Scientist: A phenylalanine on a strand stands out in this site, with leucines and acidic residues around it. The target is a DUF4258 domain-containing protein from Pseudomonadota: MSERGVSFEDVVFALQSGGLLDDLVHPNKERYPNQRIFVVRIDDYAWLVPYVEDDKAFFLKTIIPSRKATKEYLRG

The starting minibinder is: MNKMERAKKYFKKIVRKLLESSESEVDERAAEELLDLLENDSIAEAAERVKGSPELQKVFYAGKKLARKEASEEEASGLRGLGAAVIIPMGSSQ

Backbone model:
């Protein structure tokens, strides 16, 4: 069981409920040159969701809790 | 207005543009249905309907393609989120 229990379904629900905070280019371009990251609000916390988009579909890769993003996007 | 609400508003404008374009290959009835869903239903409800309809999917993709030519970075960012919310992603665990 994950530490926070956040699933990809939770991410999709958050996106459908207005929880998209930002959409960033992946900072590790050497390892992940074609990935972007959604910043998503779930339960008053910000999660980083690396993904790849092709012409027809989105592929969410993982879900990472972020204290830094929580402070940056949800706080003062 | 949150980012997804702005994206939805912008995407409705794109779909209207598809309907008005003689170049568009989209099914007019499907485009009108998508507009109605975006106007009157939650994003979750719209996503369920789109997944069940190849015609609505075609309109959605045509709209994404048109938007890529015109959207500002902020609009494009919102549309990527809307796209993910509407088209269920396959979170591969390989």

Colleague: That is the target's F58, which the binder meets with helix 5. All structures and binding changes here come from computation, not measurement.

Scientist: What do the binder edits A44L and A85S do?

Colleague: The mutant ranks lower. Both alanines lie against the target's Q16, and A85 also touches L15. Added bulk or polarity may fit poorly there, but the mutant has no reliable pose to check.

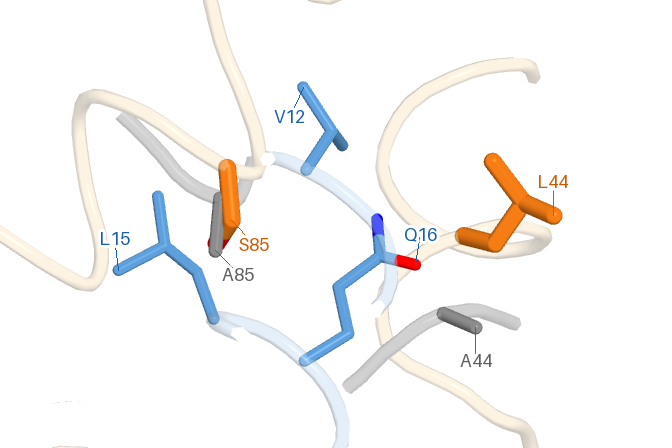
A85S and A44L near target V12, L15 and Q16, with old side chains gray, new ones orange and target residues blue. Only one of the repeated predictions is pictured each time, with dashes for its possible hydrogen bonds; some don't hold up in repeat predictions, and the text doesn't count them.

Scientist: What about K64L with S77N?

Colleague: It is a poorer predicted binder. K64, on helix 4, forms a salt bridge with the target's E53 that leucine cannot make, while S77 only grazes the target. The mutant's placement is uncertain, so charge loss is just a plausible cause.

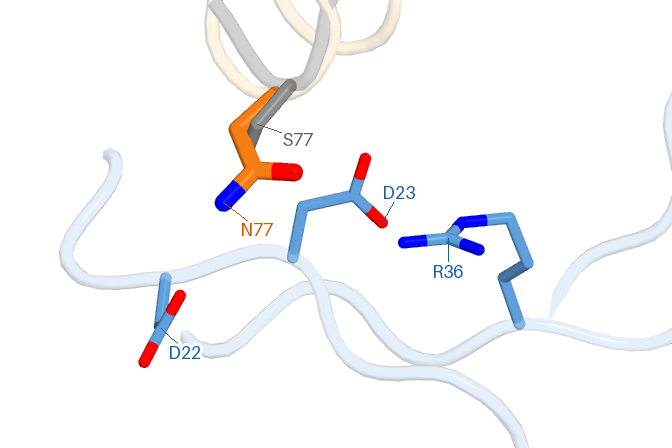
S77N beside target D22, D23 and R36.

Scientist: And Y61E with R80Q?

Colleague: This pair underperforms in silico. Y61 hydrogen-bonds to the backbone of the target's K56, and R80 pairs with its D23. No dependable pose emerges, but the edits remove an aromatic ring and a positive charge.

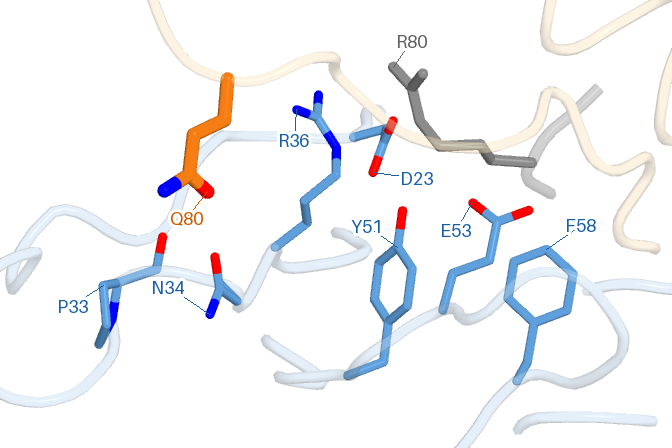
R80Q laid onto the parent's pose, near target D23, R36, E53 and F58.

Scientist: How does K64V with S92N fare?

Colleague: It ranks lower, with no settled pose. Loop residue S92 has no lasting contact to lose, so suspicion falls on the bridge to the target's E53.

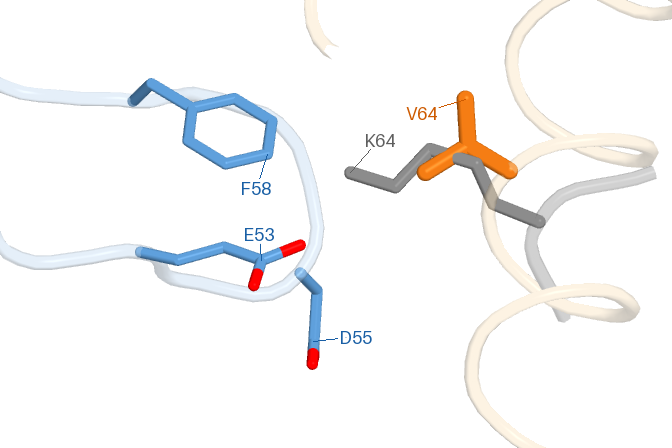
K64V laid onto the parent's pose, near target E53, D55 and F58.

Scientist: Suppose we combine Y61Q and K64T.

Colleague: The mutant is expected to be a weaker binder. Both replacements are polar, but glutamine lacks the ring lying against the target's K56, and threonine has no charge for E53. That is inference, since the pose is unresolved.

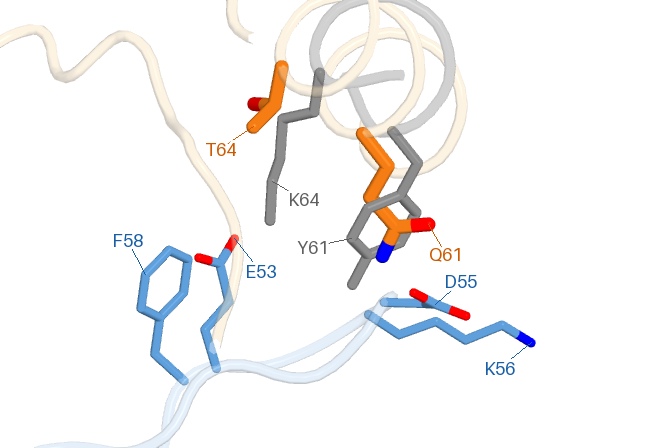
K64T and Y61Q laid onto the parent's pose, near target E53, D55, K56 and F58.

Scientist: What happens with I43L and G81A?

Colleague: The ranking is about level, so the parent sequence stays. Leucine rests on the target's Q16 as isoleucine does. The new methyl at 81 reaches the target's L20, but the binder's M4 loses that contact, perhaps an even trade.

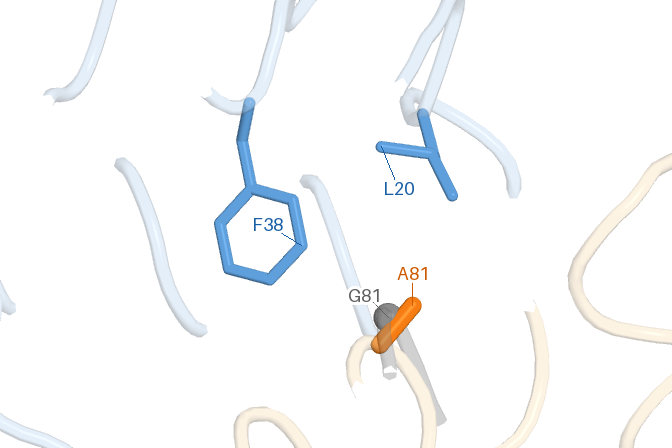
G81A beside target L20 and F38.

Scientist: And R80K with A84H?

Colleague: That is a poorer predicted binder, without a trustworthy pose. Lysine keeps the charge but shortens the reach toward the target's D23. A84 nestles against the target's F38 and F58, where histidine may be too bulky.

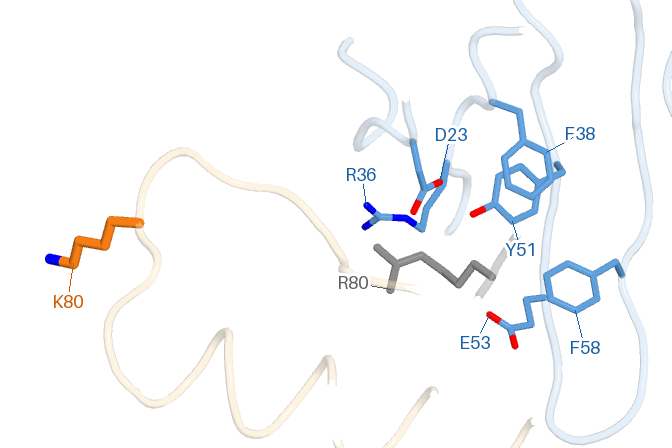
R80K laid onto the parent's pose, near target D23, R36, F38 and F58.

Scientist: What about G83A and I88L, both on helix 5?

Colleague: This mutant ranks far higher and becomes the parent sequence. The old residues barely reach the target. Now A83 meets its F58, and L88 lies against V12, F58 and L60. The binder's I87 also settles on F58 as R80 leaves it. Better burial of this hydrophobic patch probably helps, and alanine favors helices, though neither edit can be credited alone.

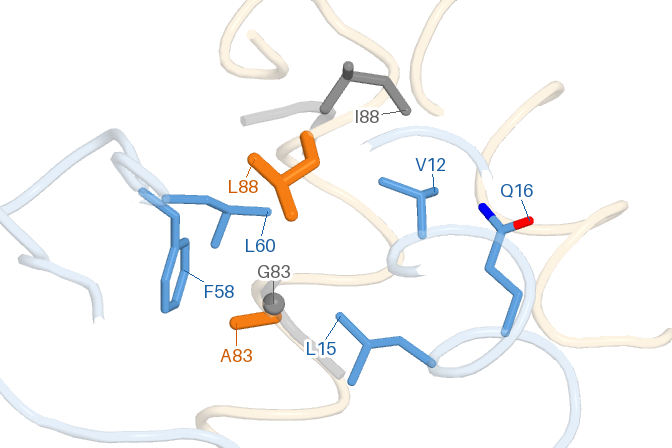
I88L and G83A near target V12, L15, F58 and L60.

Scientist: From that parent, what do K64F and I87L give?

Colleague: A much weaker binder is expected. F64 reaches the target's F58 but gives up the E53 bridge, and L87 only skims the ring that isoleucine covers. The binder's R80 picks up E53, apparently without compensating.

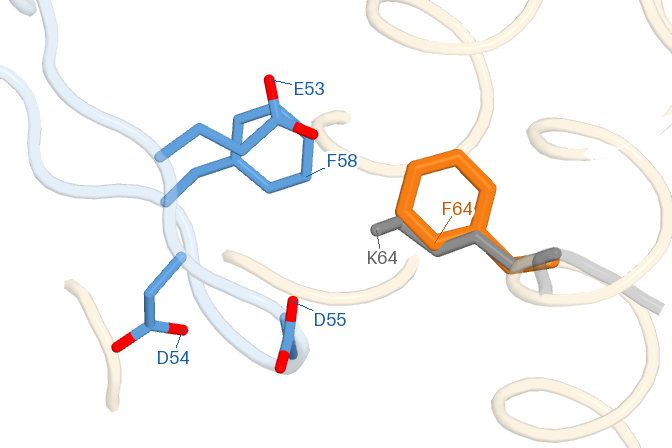
K64F near target E53, D54, D55 and F58.

Scientist: How about I43S with L88Y?

Colleague: It underperforms badly in silico, and its pose is unclear. Serine offers less surface to the target's Q16, and tyrosine may be too large or polar for leucine's place among V12, F58 and L60.

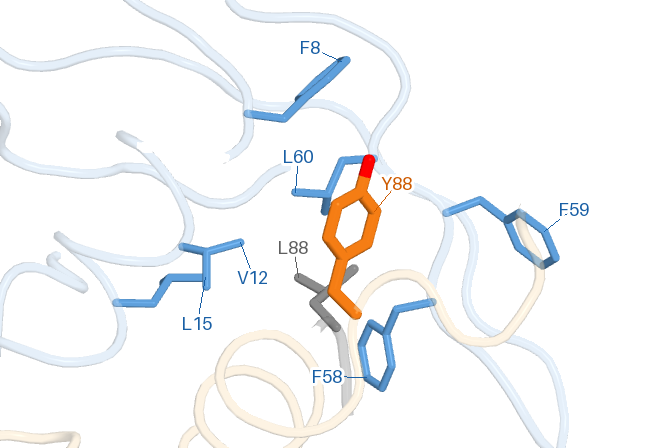
L88Y near target F8, V12, F58 and L60.

Scientist: And L88G with S92G?

Colleague: The mutant ranks far lower. G88 makes no steady contact, the binder's I87 slips off the target's F58, and G92 merely brushes F59. The binder's R80 and P89 gain some packing, but losing the leucine probably outweighs it.

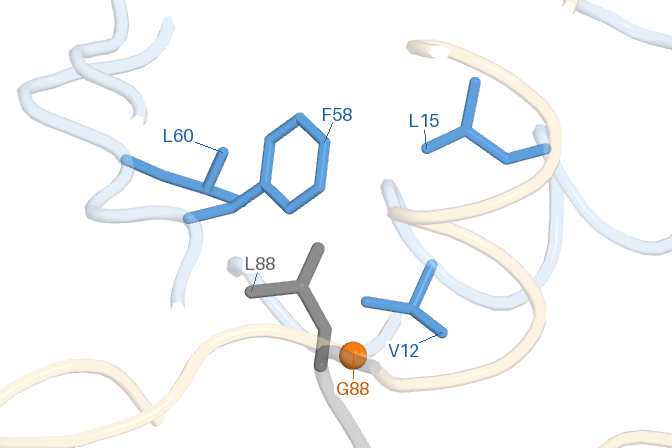
L88G near target V12, L15, F58 and L60.

Scientist: What do S77R and P89S do?

Colleague: They make a poorer predicted binder. R77 leans on the target's D23 without forming a salt bridge. Serine gives up proline's packing on the target's V12 and hardly reaches Q16. The binder's K3 also leaves L20, and new bonds from helix 4 to the target's D55 seem insufficient.

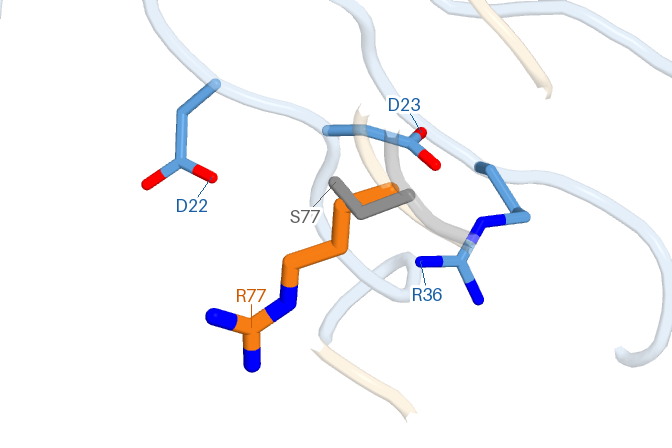
S77R beside target D22, D23 and R36.

Scientist: And S77Q with G81I?

Colleague: That one ranks much lower. Where the old residues make only glancing contact, Q77 hydrogen-bonds to the target's D22 and I81 presses on L20. But the binder's K3 and M4 lose L20, and A44 loses Q16, so the added bulk may displace other contacts.

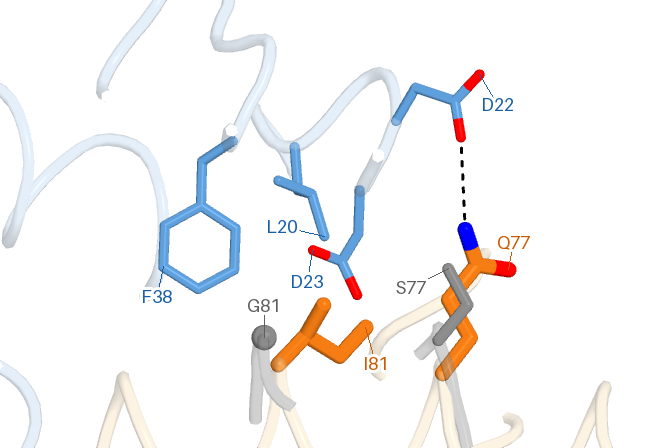
S77Q and G81I near target L20, D22, D23 and F38.

Scientist: What comes of K3M and S92M?

Colleague: This mutant outperforms the parent sequence in silico and replaces it. On helix 1, M3 keeps lysine's contact with the target's L20 and adds D22. M92 reaches the target's F8 and V12, where serine has no steady partner. Flexible nonpolar chains plausibly suit both edges of the site.

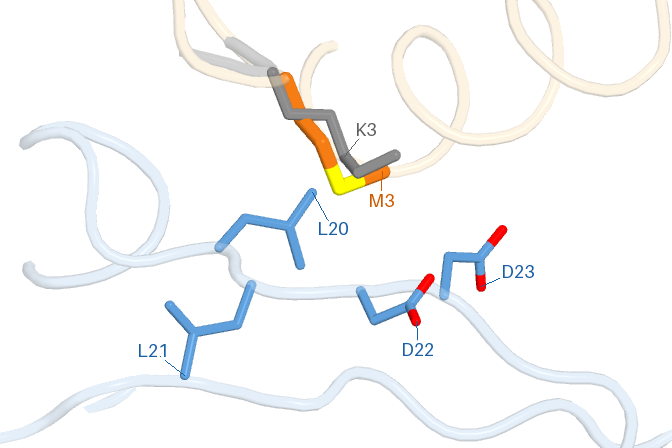
K3M beside target L20, L21, D22 and D23.

Scientist: How does Y61L with P89S compare?

Colleague: It is expected to be a weaker binder. Leucine loses tyrosine's hydrogen bond and most of its packing against the target's K56. Position 89 trades packing on V12 for a hydrogen bond to Q16, and the binder's K64 gains bonds to the target's backbone. The missing ring may outweigh those gains.

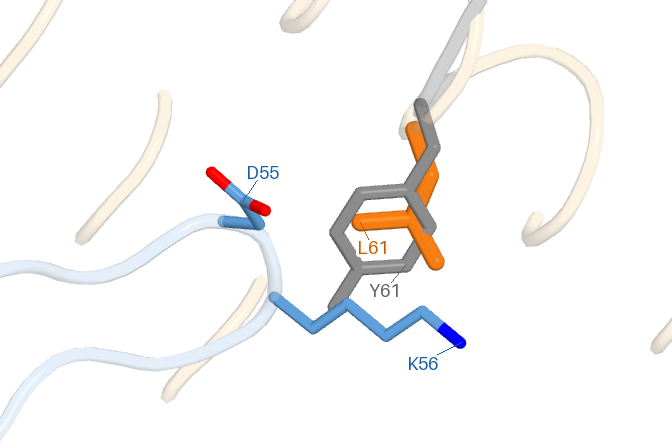
Y61L beside target D55 and K56.

Scientist: And G78P with P89S?

Colleague: The mutant ranks higher and becomes the parent sequence. Position 78 has no steady target contact as either residue. S89 again trades the target's V12 for Q16, and the binder's K64 bonds to the D54 and D55 backbone, while Y61 and A85 lose hydrogen bonds. Similar gains appear in the previous mutant, so the contacts don't fully explain this result. Proline may act through the binder's shape.

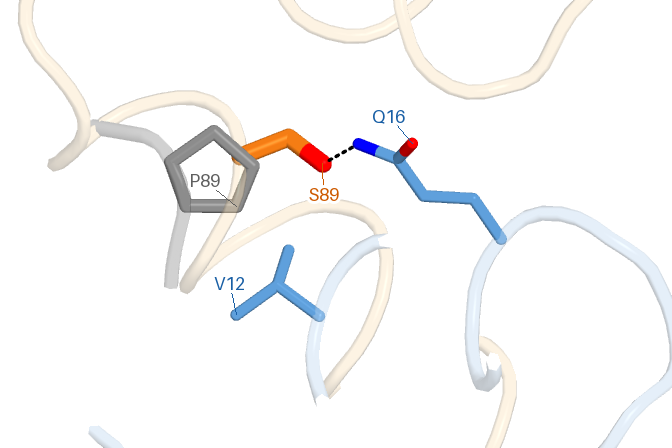
P89S beside target V12 and Q16.

Scientist: Which design is best overall?

Colleague: That one, a far better predicted binder than the start, with a confidently modelled interface. It carries K3M, G78P, G83A, I88L, P89S and S92M: MNMMERAKKYFKKIVRKLLESSESEVDERAAEELLDLLENDSIAEAAERVKGSPELQKVFYAGKKLARKEASEEEASPLRGLAAAVILSMGMSQ

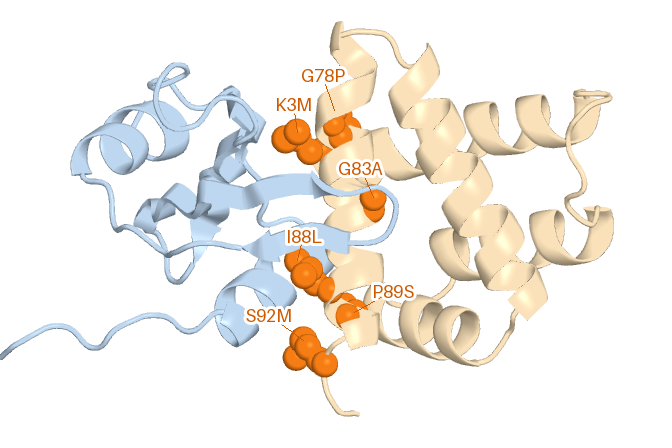
The final complex, with the target pale blue, the binder pale orange and side chains that differ from the start as orange spheres.

Scientist: So what does this target want?

Colleague: The predictions favor close nonpolar packing around its F58, F38, V12 and L60, supplied by the binder's A83, A84, I87 and L88. At the edges, they favor methionines at 3 and 92, against the target's L20 and V12. The target's acidic D23, E53 and D55 are met by long positive side chains at binder positions 64, 68 and 80. Tyrosine at 61 suits the target's K56, while I43, A85 and S89 meet its Q16.

Since the edits come in pairs, the cautions are tentative. The predictions argue against removing the charge at 64, replacing Y61 or R80, putting glycine or tyrosine at 88, and adding large side chains at 77, 81 or 84.